Design review of an antibody Fv against Synechocystis slr0729

The site on slr0729, a thylakoid-associated protein from Synechocystis sp., is largely polar. It spans helices, a short acidic loop and the end of the chain, mixing carboxylates, lysines and exposed backbone with only a few hydrophobic side chains. Water already serves such a surface well, so a binder must replace the hydrogen bonds it displaces. All structures and binding outcomes here are predictions from modelled complexes, not measurements.

Target sequence: MTSTTPEIEALAADIGEQIAIDVAKWNLFLAEAHLHIPLAERVYPLLEKDELGRAGVEAALKDLSVAIGGGKVNISLLDALSSTMVNRLLTLLEEYQSKNF

Starting Fv: VH: QVQLVQSGAEVKKPGASVKVSCKASGYTYTSTMIHWVRQAPGQGLEWMGRIHVKDGVTKYAPRLQDRVTMTRDTSTSTVYMELSSLRSEDTAVYYCARRSDYRSGTMAYWGQGTTVTVSS VL: DVVMTQSPLSLPVTLGQPASISCKSSQSLLLSDGSSSLNWFQQRPGQSPRRLIYEASKRASGVPDRFSGSGSGTDFTLKISRVEAEDVGVYYCMQKLPGLITFGQGTRLEIK

Computed backbone of the complex, before any changes:
């Protein structure tokens, strides 16, 4: 069965418009980076299983790769987000879980 | 050491209300749900609802939603379940439960239970 | 509502022998990652429930390895490989899809 659902896409939309990469001279929302859906897919199970927490969110961010330097260097999405953005993501997910789970 | 400690036994008359408390200690992650589950004598477990501790948002079982209210006091790490318009069939042991701080899923820890007896 | 149906409701077992408890759901319990949101609880006489199994097959911390869970989607089984005296009690399955939580009716395990 496909795991891409309206619920995952709704979460992805929220993530994509609120969370931004801010590395070097880059400032790019996750929707524009095309990382919002892959991230939503990785964090949605944490909400379903009541396993949400900083460690799980950071693990999901580590699992995604961002190419910089014209594609010459890859870093994790965790490394591409400021601590402020990681905190904002955790808060967004906690509020989403509270409303929908 | 994780603990959920509940308030003591209650005896109530039909039509009254009861408010049971559940105090949490030993947790580091506070943005989670506390669930309430009851068990009538000789019967199975019935989920009553849950409260999200950080923001107080609730979800109730439809059979009980007109009579149950869950609240929390974050300053004392305590949640409350209030059941109104009590009937004899509300006689039960009432439990609170929550997840651990690790990836071990829902209702890993349970309170000791609170006996509520509704009798005329 | 998702209805959880256990069988048998009463299970007399000889010490040292295996036991098997079935739980069936009226809806698929598959989550977005393909795991199943099915939990097993044990309630010994006079005690609070204790979680044994989560995600259909994962043992909770401190649960002996004689307990195992299996199944996916709608059909699930709890097995005890060798029943001990301390295993006497009632066993419940529980589903946790997004939304409402429901328990099975319980299976009373007794030593015969």
């Amino acid at each position: 069965m496909t795991s891409t659902t309206p619920e995952i896409e709704a979460l992805a939309a929220d993530i994509g418009e609120q969370i931004a990469i801010d590395v070097a001279k880059w400032n790019l929302f996750l929707a524009e980076a095309h990382l919002h859906i892959p991230l939503a897919e990785r964090v949605y199970p944490l909400l379903e299983k009541d396993e949400l927490g900083r460690a799980g969110v950071e693990a999901a961010l580590k699992d995604l790769s961002v190419a910089i330097g014209g594609g010459k260097v890859n870093i994790s999405l965790l490394d591409a987000l400021s601590s402020t953005m990681v905190n904002r993501l955790l808060t967004l997910l906690e509020e989403y879980q509270s409303k929908n789970f | 050491q994780v603990q959920l400690v509940q308030s003591g036994a209650e005896v109530k008359k039909p039509g009254a209300s009861v408010k049971v408390s559940c105090k949490a200690s030993g947790y580091t992650y506070t943005s989670t749900m506390i669930h309430w589950v009851r068990q009538a004598p000789g019967q199975g477990l019935e989920w009553m609802g849950r409260i999200h501790v950080k923001d107080g948002v609730t979800k109730y079982a439809p059979r009980l939603q007109d009579r149950v209210t869950m609240t929390r006091d974050t300053s004392t790490s305590t949640v409350y379940m209030e059941l109104s318009s009590l009937r004899s069939e509300d006689t039960a042991v009432y439990y609170c439960a929550r997840r651990s701080d690790y990836r071990s899923g829902t209702m890993a820890y349970w309170g000791q239970g609170t006996t509520v007896t509704v009798s005329s | 509502d998702v209805v959880m149906t256990q069988s048998p409701l009463s299970l007399p077992v000889t010490l040292g022998q295996p036991a098997s408890i079935s739980c069936k759901s009226s809806q698929s319990l598959l989550l977005s990652d393909g795991s199943s949101s099915l939990n097993w609880f044990q309630q010994r006489p006079g005690q609070s429930p204790r979680r044994l199994i989560y995600e259909a097959s994962k043992r909770a911390s401190g649960v002996p390895d004689r307990f195992s869970g299996s199944g996916s989607g709608t059909d699930f089984t709890l097995k005890i490989s060798r029943v001990e005296a301390e295993d006497v009690g009632v066993y419940y399955c529980m589903q946790k899809l997004p939304g409402l939580i429901t328990f099975g009716q319980g299976t009373r395990l007794e030593i015969k």

Numbering is sequential along each chain and follows no antibody scheme. In the starting model, heavy-chain loops CDR-H1 and CDR-H2 face the target from Glu94 to Phe101, CDR-H3 meets its loop at Asp50 to Leu52, and the light chain mainly covers its Pro45, Glu48 and Lys49. Each trial is compared with the template, the best design so far, which is initially the starting Fv.

Trial 1 makes heavy-chain R103P in CDR-H3, and predicted binding is about the same. Arginine rests against target Glu51, whereas proline only grazes it, and heavy-chain Tyr29 loses its hydrogen bond to target Glu94. The positive charge seems to add little despite its acidic neighbour. The template is unchanged.

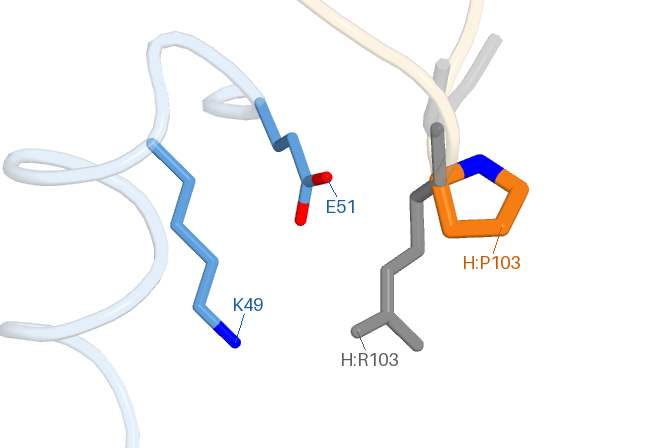
Heavy-chain R103P beside target Lys49 and Glu51, with the old side chain in gray, the new one in orange and target residues in blue. The close-ups each come from a single predicted structure, whose polar contacts are dashed; some don't hold up in repeat predictions, and the text doesn't count them.

With heavy-chain H52F in CDR-H2, trial 2 leaves the modelled interaction essentially level. Phenylalanine keeps histidine's contact with target Ser98 and also reaches Glu94. Heavy-chain Ser31 gains a hydrogen bond to that glutamate, while heavy-chain Lys59 loses its bond to the backbone of target Phe101. These shifts may cancel, and histidine stays.

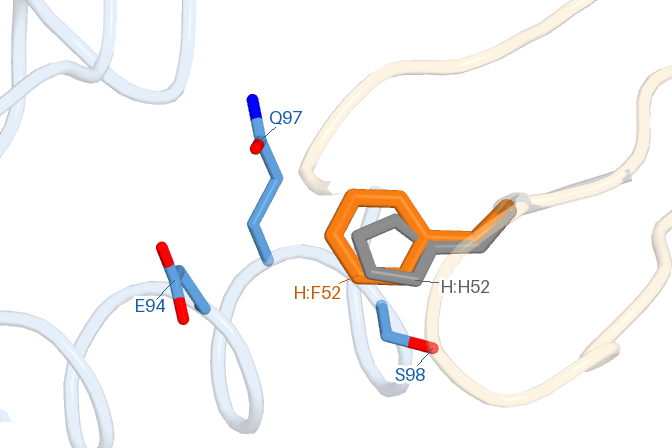
Heavy-chain H52F with target Glu94, Gln97 and Ser98.

Trial 3, heavy-chain R50L+K59Q in CDR-H2, is predicted to weaken binding greatly. In the template, Arg50 hydrogen-bonds to the target backbone at Ser98 and Phe101, and Lys59 does so at Phe101. The variant cannot be placed reliably on the target and is dropped. These basic side chains probably hold the end of the target chain, although their separate roles are unresolved.

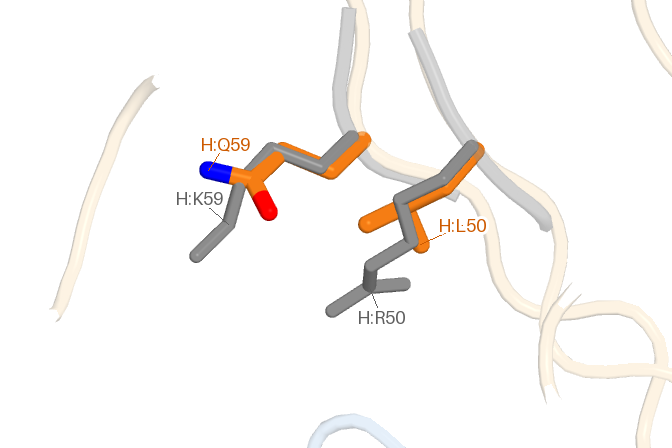
Heavy-chain R50L+K59Q, with the template superimposed on the variant's pose.

In trial 4, light-chain D33Q in CDR-L1 is predicted to strengthen binding, and it enters the template. Glutamine lies against target Pro45 as aspartate does, but gives up the salt bridge to target Lys49. Light-chain Leu31 also leaves that lysine, and heavy-chain Lys59 loses its backbone bond to target Phe101. Lost contacts do not explain a gain; possibly a neutral amide is cheaper to desolvate than a carboxylate.

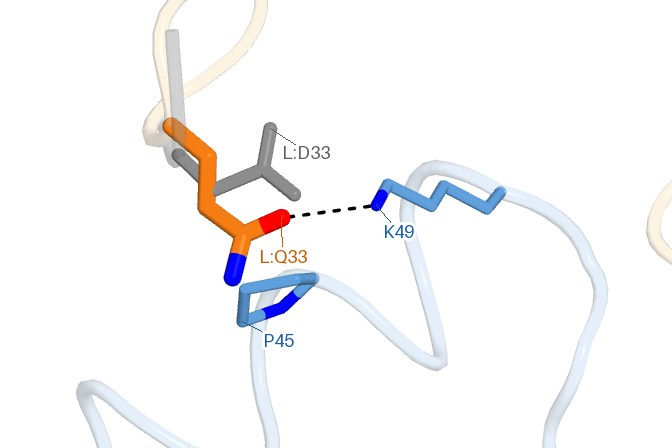
Light-chain D33Q with target Pro45 and Lys49.

Trial 5 introduces heavy-chain T106F in CDR-H3, and the modelled interaction gets slightly stronger. Threonine's hydrogen bond to target Asp50 gives way to packing of the ring against the same residue. Broader surface coverage may just outweigh the lost bond. Phenylalanine is carried forward.

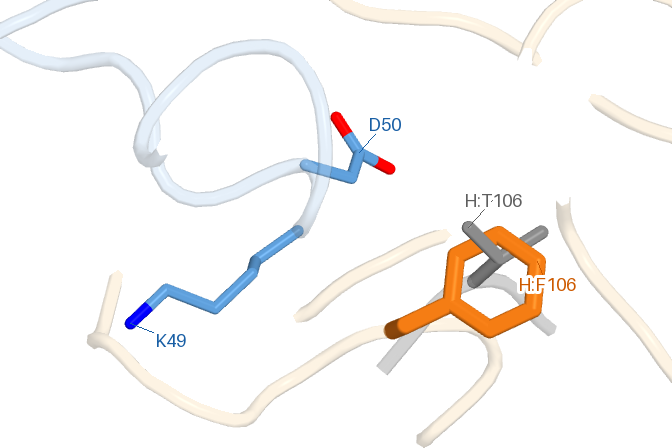
Heavy-chain T106F with target Lys49 and Asp50.

Trial 6 combines heavy-chain R50W+S104R with light-chain Q33W and is expected to reduce affinity sharply. In the template, heavy-chain Arg50 bonds to the target's terminal backbone, heavy-chain Ser104 in CDR-H3 bonds to target Glu51 through both backbone and side chain, and light-chain Gln33 touches target Pro45. The variant has no dependable pose and is set aside. Every replacement adds bulk, and Arg50 is lost as in trial 3, but no single mutation can be blamed.

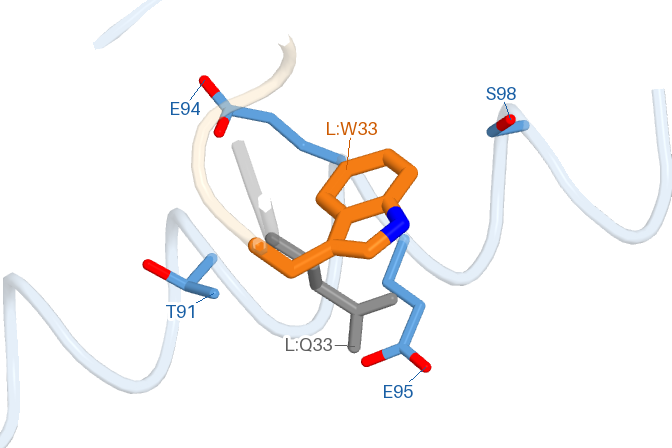
Light-chain Q33W with target Thr91, Glu94, Glu95 and Ser98, the template overlaid on the variant's pose.

The variant in trial 7, light-chain L31Y+P98I, is predicted to bind far more weakly and is not kept. In CDR-L1, tyrosine extends leucine's contact with target Glu48 to Lys49. In CDR-L3, isoleucine loses proline's packing against target Phe101 and merely brushes Asn100. Although new backbone bonds appear elsewhere, heavy-chain Tyr29 lets go of target Leu52, Gly53 and Glu94. Such distant losses suggest that the larger residues shift the whole Fv.

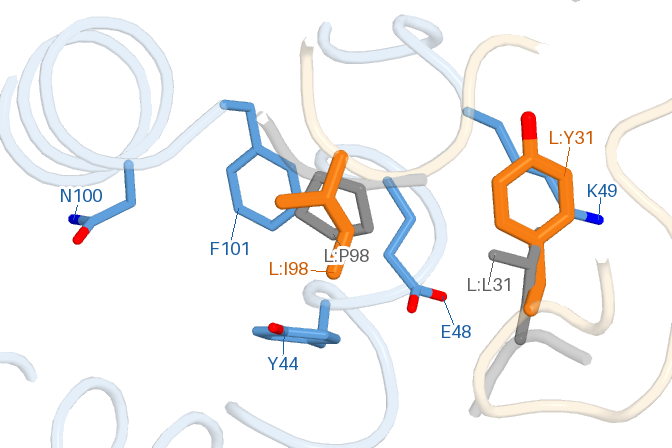
Light-chain L31Y+P98I with target Tyr44, Glu48, Lys49, Asn100 and Phe101.

Trial 8 makes light-chain S32V in CDR-L1, and the modelled interaction gets much weaker. Serine bonds to target Glu48 through its backbone and its hydroxyl. Valine keeps the backbone bond and nestles against target Thr5, Ile8, Tyr44 and Glu48, but has no hydroxyl to offer. Heavy-chain Tyr29 also leaves target Leu52 and Gly53, and heavy-chain Arg99 loses its bond to the backbone of target Asp50. Extra packing apparently cannot compensate for covering a carboxylate while removing its partner. Serine stays.

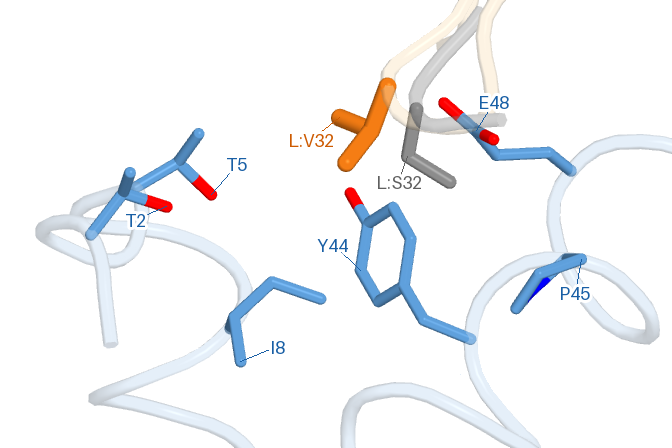
Light-chain S32V with target Thr5, Ile8, Tyr44 and Glu48.

Light-chain P98K, in trial 9, is expected to reduce affinity slightly, so the template stands. Lysine trades proline's contact with target Phe101 for packing and a salt bridge with target Glu7. Heavy-chain Met33 moves against Phe101 as heavy-chain Lys59 leaves it for the backbone of target Asn100. In this setting, the new ion pair may not quite repay the loss of a rigid proline.

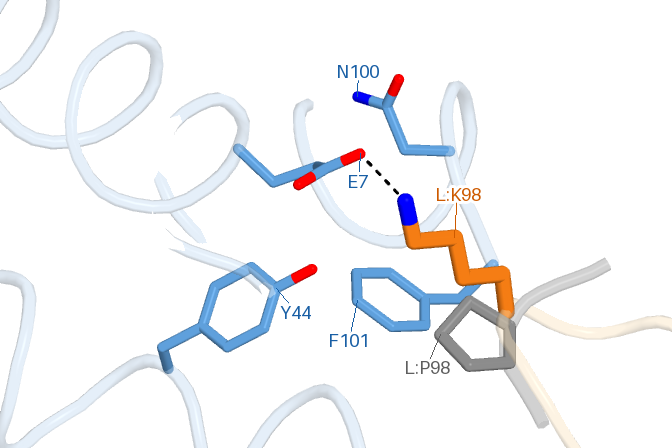
Light-chain P98K with target Glu7, Tyr44, Asn100 and Phe101.

Trial 10 tests heavy-chain D55Y in CDR-H2, which is predicted to weaken binding severely. Aspartate hydrogen-bonds to target Ser98, while the tyrosine variant yields no trustworthy arrangement of the complex and is discarded. From this trial alone, either the lost bond or the bulky ring could be responsible.

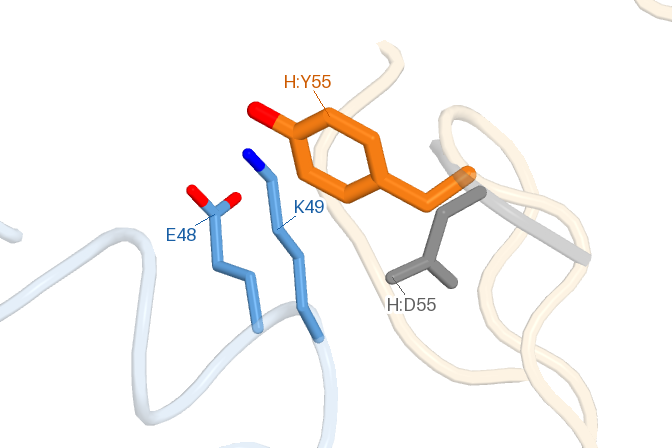
Heavy-chain D55Y with target Glu48 and Lys49, the template overlaid on the variant's pose.

Trial 11 pairs heavy-chain R103P with light-chain P98K, and the Fv is predicted to bind slightly more tightly. Proline now sits against target Glu51 as arginine does, and lysine again exchanges contact with target Phe101 for the salt bridge to Glu7. Separately, R103P is neutral on an earlier template and P98K is slightly unfavorable, so their effects appear to depend on context. The contacts do not show why. Both mutations join the template.

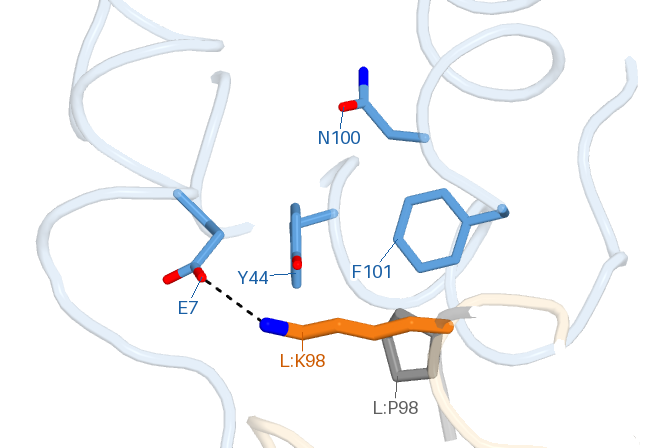
Light-chain P98K beside target Glu7, Tyr44, Asn100 and Phe101.

In trial 12, heavy-chain V57I+S100G+S104G is expected to enhance affinity, and all three mutations are adopted. Position 57 in CDR-H2 still only skims target Ser98, position 100 in CDR-H3 has no lasting target contact either way, and Gly104 preserves serine's backbone bond to target Glu51. Heavy-chain Tyr29 gains packing against target Glu94, while heavy-chain Pro103 eases away from Glu51. The glycines may let CDR-H3 settle with less strain, but no mutation is isolated here.

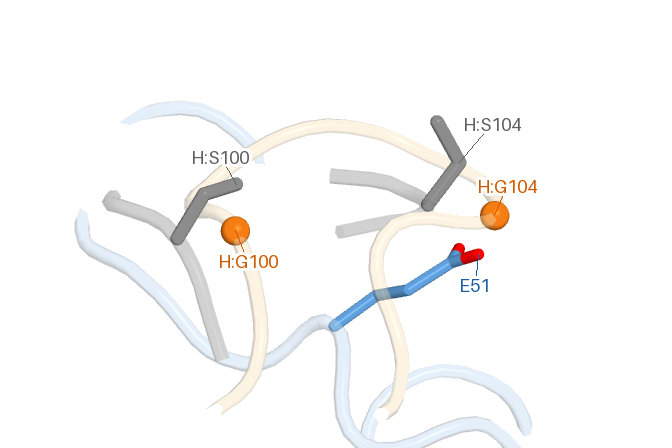
Heavy-chain S100G+S104G with target Glu51.

Trial 13, light-chain L31S, makes no appreciable difference to predicted binding. Serine hardly reaches target Glu48, against which leucine packs. Around target Lys49, light-chain Gln33 gains a hydrogen bond and light-chain Lys96 gains packing, while light-chain Glu55 loses its salt bridge. Leucine's contact seems replaceable, though the template keeps it.

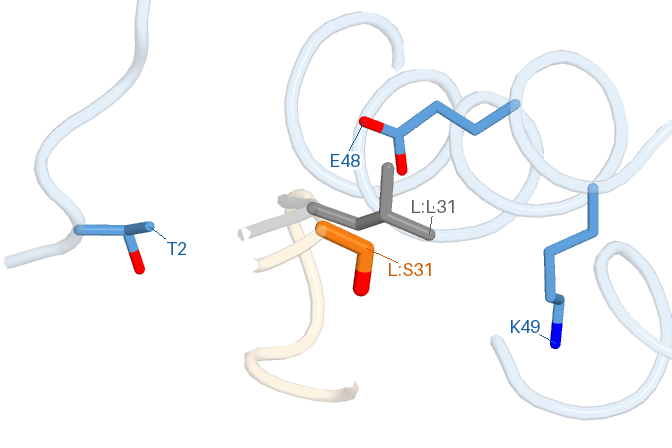
Light-chain L31S with target Thr2, Glu48 and Lys49.

Trial 14 applies the reversions heavy-chain P103R and light-chain K98P, and the modelled interaction gets weaker. Arginine regains packing against target Glu51. Proline touches target Phe101, but in this template lysine does so too while also bridging to target Glu7. That bridge disappears, along with the one from heavy-chain Arg99 to target Asp50 and the hydrogen bond from heavy-chain Ser31 to target Glu94. The result agrees with trial 11, whose pair is retained.

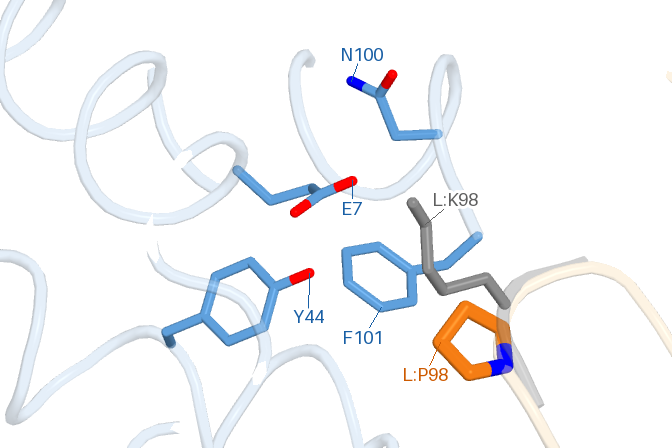
Light-chain K98P with target Glu7, Tyr44, Asn100 and Phe101.

Heavy-chain D55S, in trial 15, leaves expected affinity about where it is, and aspartate stays. Serine loses the hydrogen bond to target Ser98 and scarcely meets that residue, while nearby heavy-chain Ile57 and Lys59 pick up contacts with target Lys99 and Asn100, respectively. Since the bond appears dispensable, tyrosine's bulk becomes the likelier explanation for trial 10.

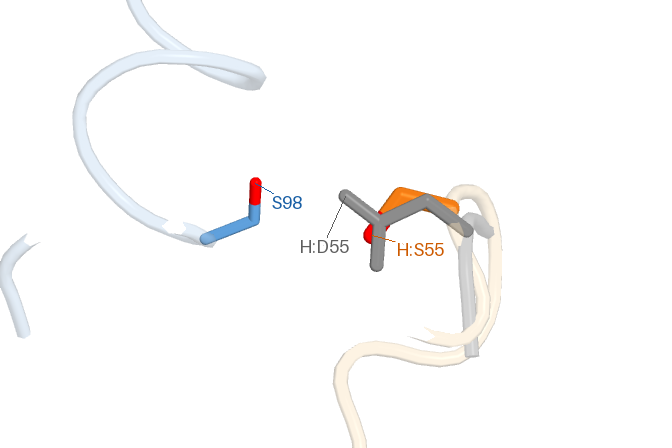
Heavy-chain D55S with target Ser98.

Trial 16 joins heavy-chain T32I+F106M to light-chain Q33D, with predicted binding roughly unchanged. Isoleucine in CDR-H1 loses threonine's faint contact with target Asp50, and methionine only grazes target Lys49 and Asp50 in place of the ring's packing. Aspartate keeps the contact with target Pro45 and restores the Lys49 salt bridge. Elsewhere, packing grows around target Lys49 and Phe101 while some contacts with Asp50 and Glu94 vanish. The effects may offset each other, or glutamine's earlier advantage may depend on context. The template stands.

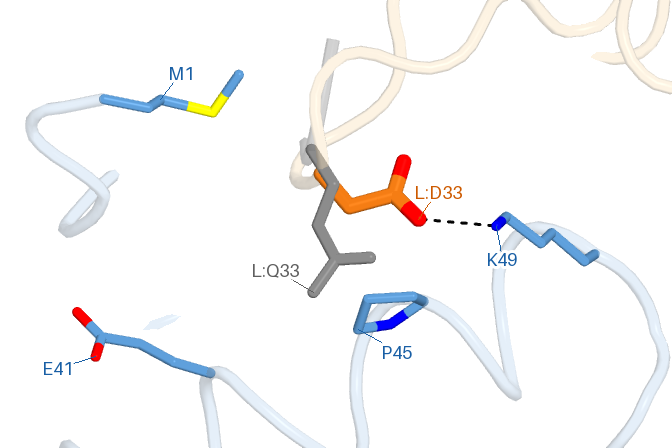
Light-chain Q33D with target Met1, Glu41, Pro45 and Lys49.

In trial 17, light-chain Q33L is predicted to weaken binding and is not adopted. Leucine keeps glutamine's contact with target Pro45 and adds one with Met1, so lost packing is not the explanation. With target Glu41 and Lys49 nearby, this position plausibly suits a polar side chain better than a hydrocarbon.

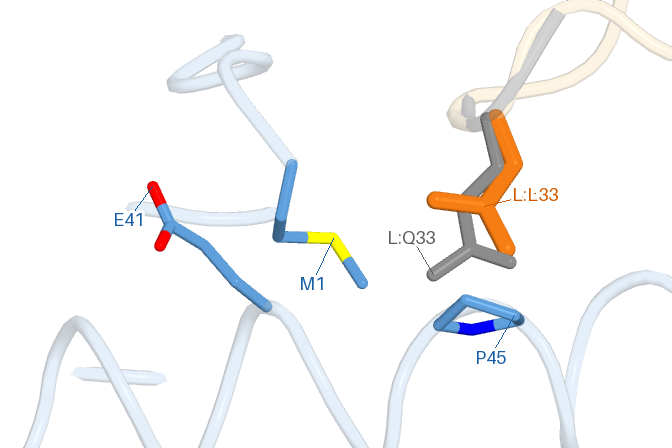
Light-chain Q33L with target Met1, Glu41 and Pro45.

Trial 18 combines heavy-chain S31T+P103R with light-chain L100F, and the variant is predicted to bind more weakly. Threonine in CDR-H1 preserves serine's hydrogen bond and packing with target Glu94, arginine again lies against target Glu51, and neither residue at position 100 in CDR-L3 holds a target contact. Despite some new contacts elsewhere, heavy-chain Tyr29 loses target Leu52, Gly53 and Glu94. That loss may explain the outcome, but it cannot be traced to one mutation. None is kept.

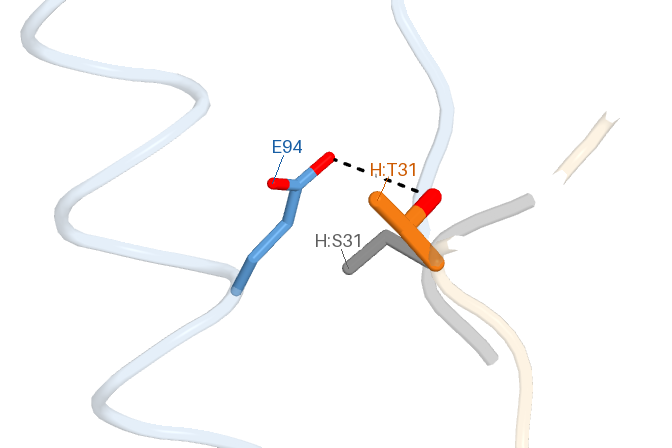
Heavy-chain S31T with target Glu94.

The best design is the template from trial 12, carrying heavy-chain V57I+S100G+R103P+S104G+T106F and light-chain D33Q+P98K. It is predicted to bind far more tightly than the starting Fv, and its interface is modelled with confidence.

Final Fv: VH: QVQLVQSGAEVKKPGASVKVSCKASGYTYTSTMIHWVRQAPGQGLEWMGRIHVKDGITKYAPRLQDRVTMTRDTSTSTVYMELSSLRSEDTAVYYCARRGDYPGGFMAYWGQGTTVTVSS VL: DVVMTQSPLSLPVTLGQPASISCKSSQSLLLSQGSSSLNWFQQRPGQSPRRLIYEASKRASGVPDRFSGSGSGTDFTLKISRVEAEDVGVYYCMQKLKGLITFGQGTRLEIK

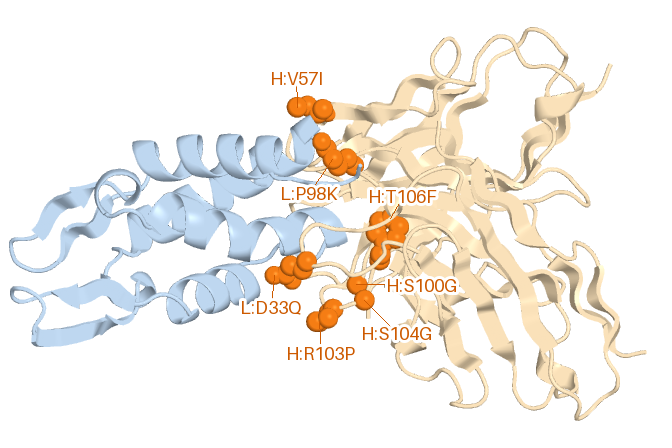
The whole final complex, with the target in pale blue, the binder in pale orange and side chains that differ from the start as orange spheres.

The predictions favor a binder that meets this target's carboxylates and exposed backbone with well-placed hydrogen-bond donors. Basic heavy-chain Arg50 and Lys59 hold the target backbone between Ser98 and Phe101, while heavy-chain Tyr29, Ser31 and Lys54 surround target Glu94. Heavy-chain Arg99 and the backbone of Gly104 engage the target's acidic loop. Target Glu48 takes the small hydroxyl side chain of light-chain Ser32, with light-chain Lys96 bonding to its backbone. Several of these positions, including heavy-chain Tyr29, Lys54 and Arg99, are never mutated, so their importance is inferred from contacts.

Around this core, the models prefer neutral, polar glutamine at light-chain 33 and, slightly, an aromatic ring at heavy-chain 106. They favor heavy-chain Pro103 and light-chain Lys98 as a pair, and heavy-chain Ile57, Gly100 and Gly104 as a set. They tolerate phenylalanine at heavy-chain 52 and serine at heavy-chain 55 or light-chain 31. They disfavor combinations that remove heavy-chain Arg50, a large ring at heavy-chain 55, hydrophobic replacements at light-chain 32 or 33, and added bulk at light-chain 31 and 98 together. New contacts alone are a poor guide: every variant modelled with heavy-chain Tyr29 lifted off target Leu52 and Gly53 is predicted to bind more weakly, whatever it gains elsewhere.